The target is a DUF1289 domain-containing protein from Burkholderiales. Its binding site combines a run of loops with one face of a helix, where hydrophobic side chains lie among charged ones. The binder is a nanobody of 125 residues. Nothing here has been measured: every structure and every effect on binding is a prediction.

Target sequence: MSDWGALVLQRLQGEIAALAPGEPVPTPCNSVCRIDPATGWCEGCLRTLDEIAAWRSLDGEARLAVWRELGGRAERPAGGGGPA

Starting nanobody: QVQLVESGGGLVQAGGSLRLACIASGRTSSIKDLAWFRQAPGKEREFVAAIWWSDGSTYYGESVKGRFTISRDNAKNTVYLQMNRLKPEDTAVYFCAALTLDYDYYGYPDISVFWGQGTQVTVSS

Modelled complex:
């Protein structure tokens, strides 16, 4: 697990889990905007480039779904190119 | 805000070389990472190579290490992909992509992705 994956899990289990209904969902971005060569995702936030591009147009439930997906990615071994 | 235009694609025989260019315009100061991806028909988009904007560090996908070289000309806001020892499996549309970082008026990070239109590379045997 990368240092960035640990941060994603920490935020998911703390900040995100504590959101009240209707509360704005914070961005996963942590200002590390580098593509991971093993996965093709953003290294810092673990989103695919498509997920990054879509973030502004997602509603709160869709944003939470992205966060849950990031949790799963943070737990996967490095180099998992990912089934669909 | 950032526009990317690829060029340099074409038809080349196996073993040959091509040099792709990705010209960035617009708010290029916000670019943090610029990368090449490729997509063959019926396949998922595959990471090829990237260059970190601040220090020029380069990164490669496993299938292209040792054959492809990414480089940057800061004066021209242009990134090149030198492709050597091309193989038929390198046949794909090659796209450049830029990850940019700005901050919203609350001060939160605002990351964006910009894609070029793609340039076709065909490697014949």

Residues are numbered sequentially along each chain, without an antibody numbering scheme. At the start, the nanobody's CDR1 and CDR2 loops meet the target loop from C33 to P37, while CDR3 reaches from target C29 across to L49, I52 and R56 on the helix. The framework also touches both loop and helix. Each mutant is made from the best design so far, called the incumbent, and replaces it only if predicted to bind better.

How would P to H at position 109 change the interaction with the target? It likely wouldn't, according to the prediction. This CDR3 proline rests against target C29, whereas histidine hydrogen-bonds to target S31. Next door, binder D110 picks up target T27 and moves its salt bridge from R56 to R47. The gains and losses appear to cancel, and proline stays.

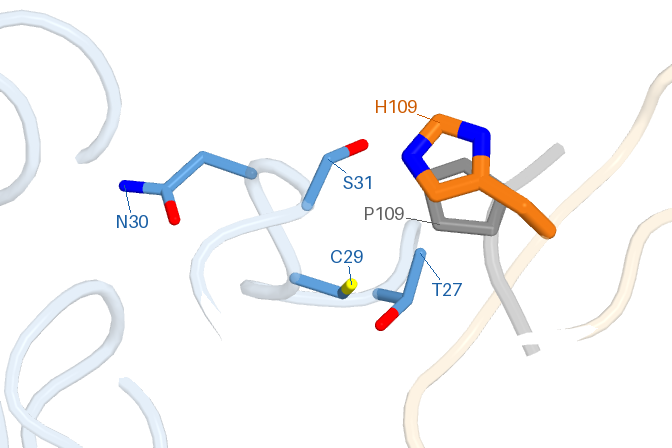
P to H at position 109, with the old side chain in gray, the new one in orange and target T27, C29, N30 and S31 in blue. The close-ups each come from a single predicted structure, whose polar contacts are dashed; a bond that most other predictions lack is treated as absent in the text.

Does D to K at position 33 make this binder stickier? No, it is predicted to be less sticky. In CDR1, the aspartate lies against target R34 and hydrogen-bonds to the backbone of I35. Lysine would put a longer, positive side chain beside that arginine, a plausible source of trouble, although the mutant cannot be placed reliably on the target.

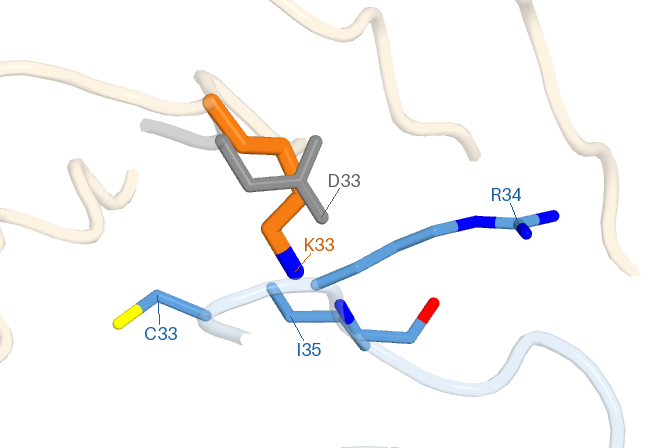
D to K at position 33, overlaid on the incumbent's pose beside target C33, R34 and I35.

Is S to K at position 112 likely to make the binder stickier? No, the model favors the incumbent. The CDR3 serine hydrogen-bonds to R56 on the target helix. Lysine's position is uncertain, but its charged tip cannot accept a hydrogen bond from arginine and may be repelled by it.

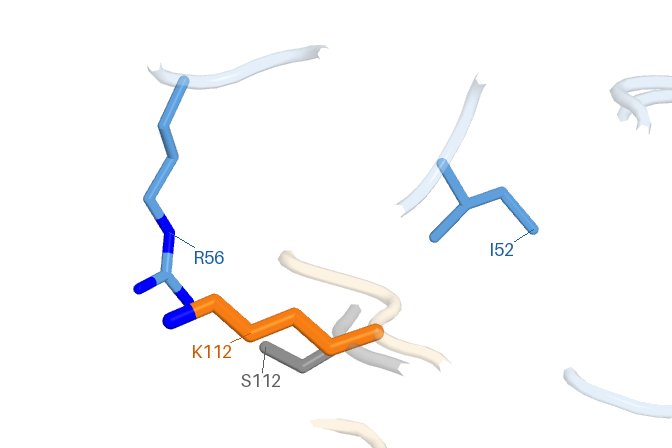
S to K at position 112, overlaid on the incumbent's pose near target I52 and R56.

Does Y to R at position 59 weaken or strengthen the association? It strengthens the predicted association, and this mutant becomes the incumbent. The CDR2 tyrosine lies against target R34 and P37 and hydrogen-bonds to R34. Arginine keeps the packing but bonds to the backbone of target I35 instead. It also brings a positive charge close to R34, so the backbone bond and retained packing may outweigh some repulsion.

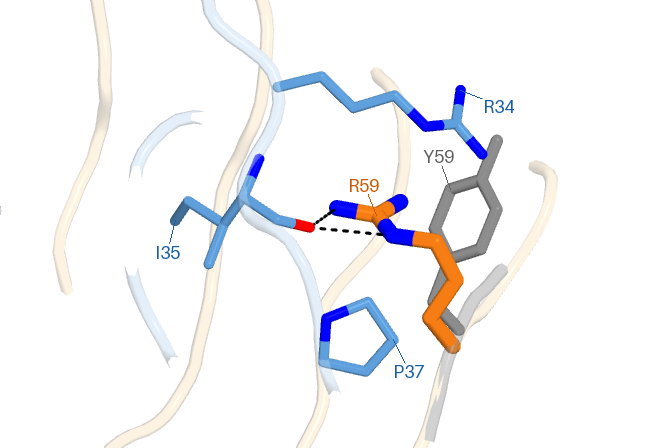
Y to R at position 59, with target R34, I35 and P37.

How would S to D at position 112 change the interaction? The computed binding is about the same. In the new incumbent, serine only grazes target I52 and R56, while aspartate forms a salt bridge with R56. Pairing charges means giving up some of their contact with water, which may offset the benefit. Serine is retained.

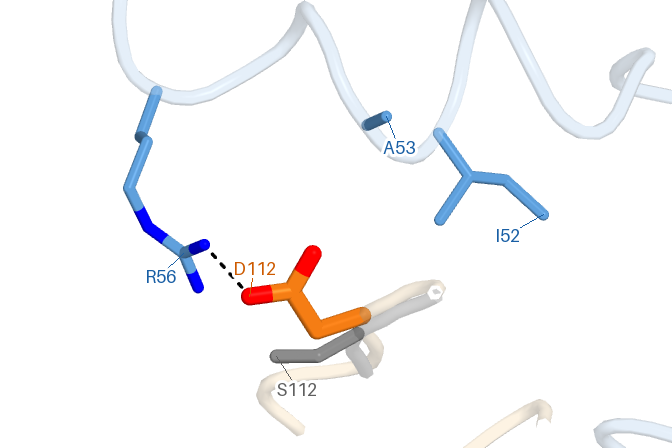
S to D at position 112, with target I52, A53 and R56.

Does D to F at position 33 make the nanobody stickier? No, it is predicted to be far less sticky, with no dependable binding pose. Phenylalanine has neither a negative charge to complement target R34 nor a polar group to bond to the backbone of I35. Its bulk may add to the problem.

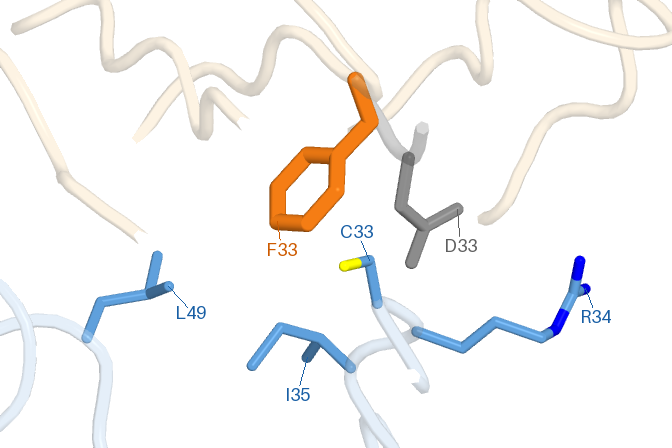
D to F at position 33, with target C33, R34, I35 and L49.

Is D to T at position 33 likely to improve the grip? No, the modelled grip is weaker. Threonine hydrogen-bonds to the backbone of target C33, giving up aspartate's contacts with R34 and I35. The effect spreads: binder W52 loses target C33, and binder R59 loses its packing against R34 and its bond to I35. Aspartate seems to help organize the surrounding interface.

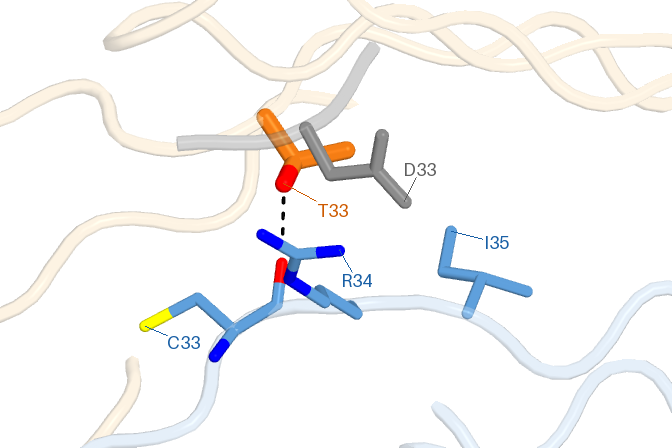
D to T at position 33, with target C33, R34 and I35.

Does P to L at position 109 weaken or strengthen the association? It greatly weakens it in the prediction. Proline sits against target C29, and the leucine mutant finds no convincing placement. Leucine may fit this spot poorly, but lost proline rigidity cannot be the whole explanation, since histidine is tolerated in the starting design.

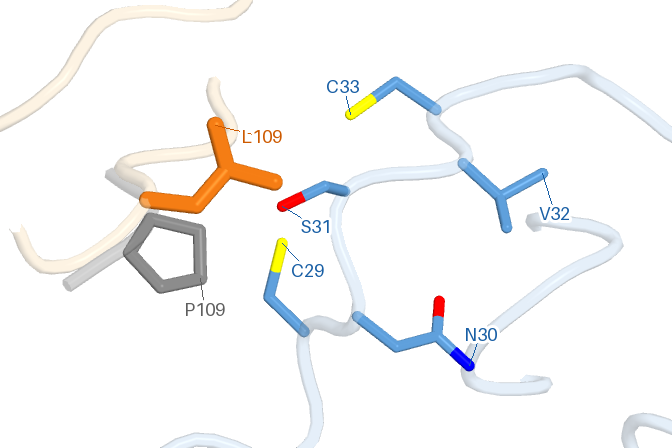
P to L at position 109, overlaid on the incumbent's pose along target C29 to C33.

How would L to D at position 99 change the interaction? It would be expected to weaken it sharply. This CDR3 leucine touches target C33, I35 and L49, spanning loop and helix. The mutant's pose is unresolved, but burying a carboxylate among such nonpolar side chains is probably costly.

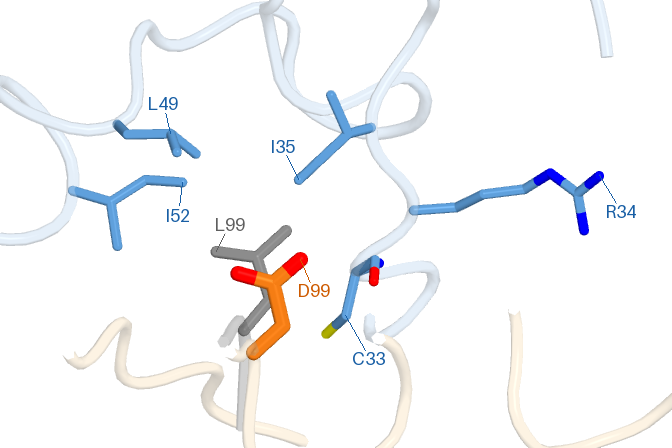
L to D at position 99, overlaid on the incumbent's pose among target C33, R34, I35, L49 and I52.

Does V to A at position 113 make this binder stickier? Yes, it is computed to be stickier, and A113 joins R59 in the incumbent. The CDR3 valine contacts target L49 and I52; alanine keeps both and adds A53. Elsewhere, binder D33, F37 and L99 gain packing against target I35, G40 and I52 respectively, though binder Y103 loses its hydrogen bond to target S31. The smaller side chain may let the nanobody settle closer to the helix.

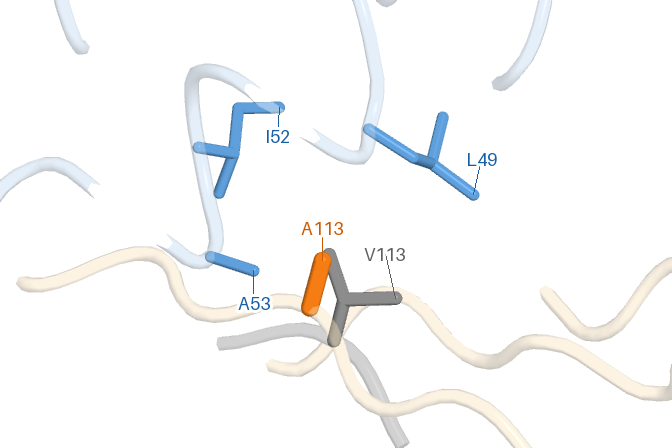
V to A at position 113, with target L49, I52 and A53.

Are T to S at position 100, L to I at position 101 and A to G at position 113 together likely to make the binder stickier? No, predicted binding is much weaker. Threonine's faint touch on target C33 fades with serine. Isoleucine keeps leucine's contact with target C33 but not S31, and glycine leaves target L49 and only brushes I52 and A53. Thinner packing across CDR3 is a likely cause, though no single substitution can be blamed.

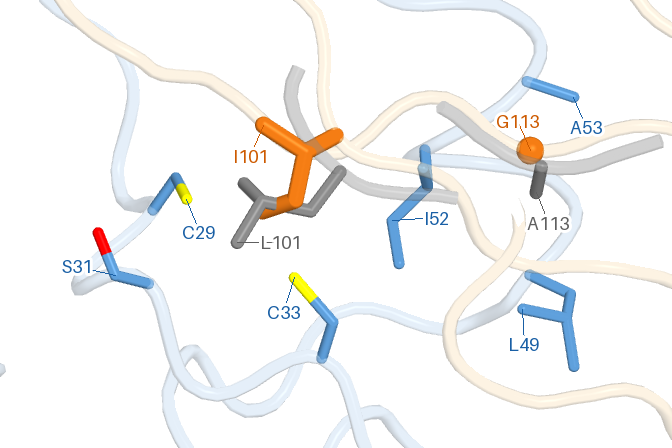
A to G at position 113 and L to I at position 101, with target C29, S31, C33, L49, I52 and A53.

Does L to F at position 99 weaken or strengthen the association? It weakens the modelled association severely. Leucine now nestles among target C33, R34, I35, L49 and I52, and no trustworthy pose emerges with phenylalanine. Being hydrophobic is apparently not enough here, perhaps because a broad, rigid ring cannot fit the same space.

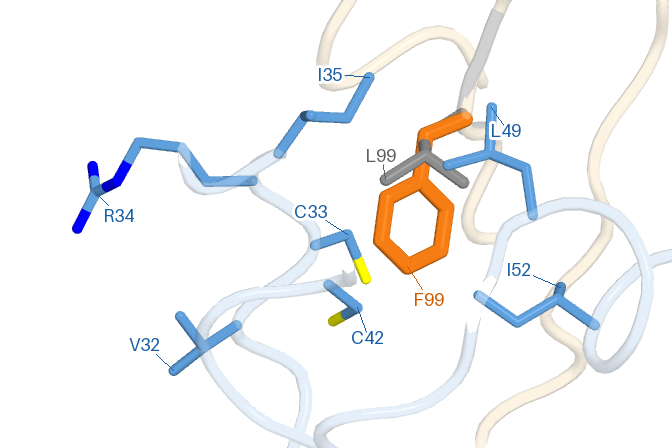
L to F at position 99, with target residues including C33, I35, L49 and I52.

How would W to R at position 52 change the interaction? It would weaken it, by the prediction. The CDR2 tryptophan covers target C33 and R34. Arginine hydrogen-bonds to the C33 backbone and still lies against R34, but now like charges are close together, and binder D33 loses its own packing against R34. In this setting, the new bond seems not to repay those costs.

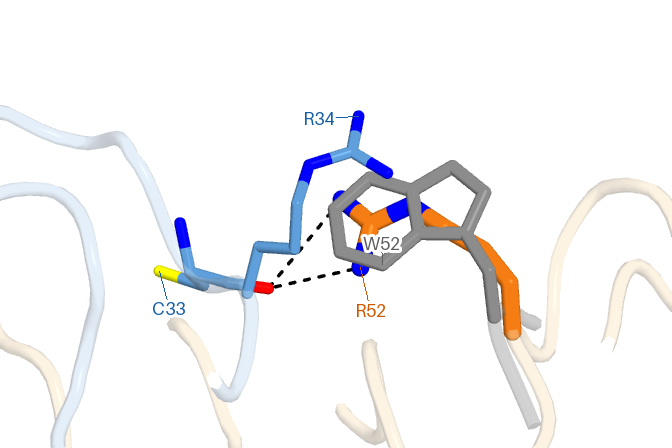
W to R at position 52, with target C33 and R34.

Does Y to F at position 103 make the nanobody stickier? No, it is predicted to be about equally sticky, so the incumbent stands. This CDR3 tyrosine now only skims target S31, and phenylalanine makes no lasting contact. With the hydrogen bond already gone, removing the hydroxyl probably costs little.

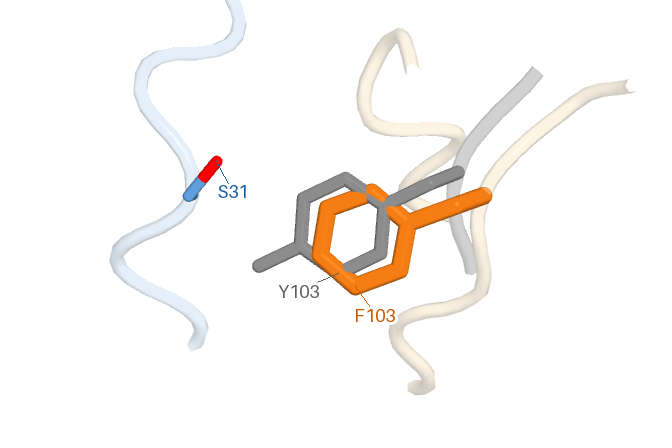
Y to F at position 103, with target S31.

Are K to P at position 32, T to R at position 100 and Y to R at position 103 likely to tighten binding? No, it is expected to be far looser. In the incumbent, K32 leans on target C33, while T100 and Y103 hardly reach the target. The mutant cannot be positioned with confidence. Proline could distort CDR1, or the arginines could be unwelcome at an arginine-bearing site, but these effects cannot be separated.

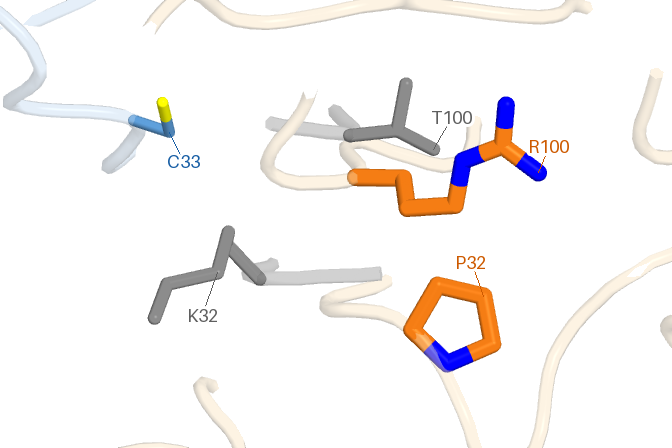
K to P at position 32 and T to R at position 100, overlaid on the incumbent's pose near target C33.

Does combining R to Y at position 59, L to P at position 101 and I to P at position 111 weaken or strengthen the association? It weakens it in the model. Tyrosine keeps the packing and, this time, the backbone bond to target I35. P111 retains isoleucine's contacts with target C29, C33 and I52 and adds a bond from its backbone to R56. However, P101 lets go of target S31 and C33, and binder L99 loses target R34 and L49. New polar links, from binder Y103 to target R56 and from binder D104 to target W55 and R63, apparently do not make up for the lost packing.

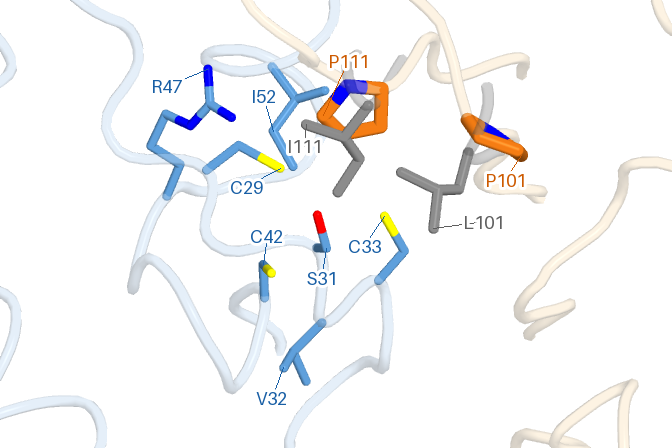
I to P at position 111 and L to P at position 101, with target residues including C29, S31, C33 and I52.

How would L to R at position 99 change the interaction? It would weaken predicted binding drastically. Leucine's snug seat between target loop and helix gives way to no credible pose. Arginine is both longer and charged, and together with aspartate and phenylalanine it suggests that this spot selects for shape as well as nonpolar character.

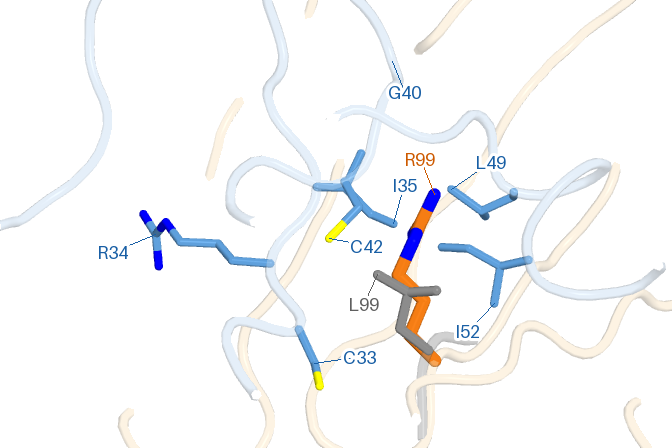
L to R at position 99, overlaid on the incumbent's pose among target residues including C33, I35, L49 and I52.

Do W to R at position 52, Y to R at position 103 and I to S at position 111 make this binder stickier? Yes, the mutant is predicted to be stickier, and all three substitutions enter the incumbent. In place of tryptophan's packing on target C33, R52 hydrogen-bonds to the backbones of V32 and C33, while still lying against the like-charged R34. S111 gives up target C33 and I52, keeps C29 and bonds to R47. R103, like tyrosine, only grazes target S31.

Elsewhere, binder R59 gains a salt bridge with target E43, and binder L99 loses target L49. Since R52 alone lowers predicted binding, its companions matter, perhaps by allowing a shift that suits the new polar contacts. The credit belongs to the combination.

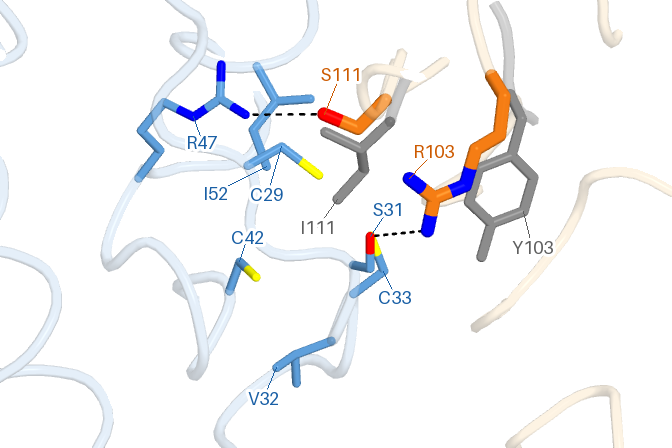
I to S at position 111 and Y to R at position 103, with target residues including C29, S31, C33, R47 and I52.

Is P to S at position 109 likely to make the binder stickier? No, it is computed to be much less sticky. Serine trades proline's contact with target C29 for a hydrogen bond to S31. Binder L99 regains target L49 and binder D110 bonds to target T27, but binder D33 and F37 lose packing against target I35 and G40, and R52 loses its bond to target V32. Histidine makes a similar local trade without penalty in the starting design, so these more distant losses may be what matters.

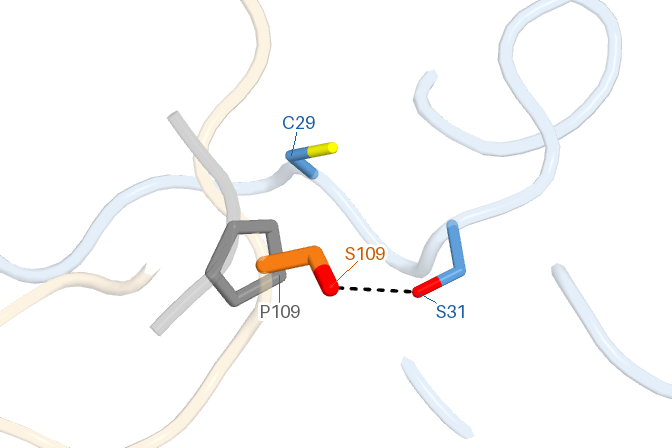
P to S at position 109, with target C29 and S31.

The best design overall therefore carries R52, R59, R103, S111 and A113. It is predicted to bind far better than the starting nanobody, with moderate confidence in the modelled interface.

Final nanobody: QVQLVESGGGLVQAGGSLRLACIASGRTSSIKDLAWFRQAPGKEREFVAAIRWSDGSTRYGESVKGRFTISRDNAKNTVYLQMNRLKPEDTAVYFCAALTLDRDYYGYPDSSAFWGQGTQVTVSS

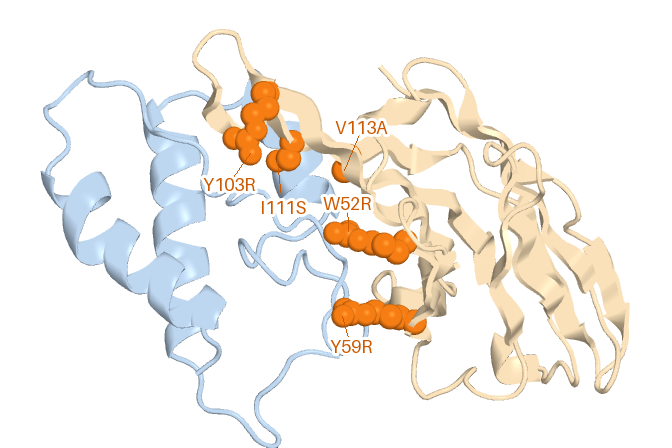
The whole final complex, with the target in pale blue, the binder in pale orange and side chains that differ from the start as orange spheres.

What does this target want from a binder? The predictions favor a closely fitted nonpolar center over target C33, I35, L49 and I52. That means leucine at binder position 99 and alanine at 113, with L101 alongside. Framework F37, F47 and W115 add packing and R45 pairs with target D50, though these positions are untested.

Around that center, the predictions favor polar side chains that reach the target loop's backbone: aspartate at binder position 33 and arginine at 59. Arginine at 52 is favored only in company with R103 and S111. Proline remains the safest choice at 109, while 112, facing target R56, accepts serine or aspartate.

The substitutions to avoid, on these predictions, are a charge or an aromatic ring at 99, replacement of D33, lysine at 112, and leucine or serine at 109. Combinations that strip packing from CDR3 around position 101 also fare poorly, even when new hydrogen bonds or salt bridges appear elsewhere.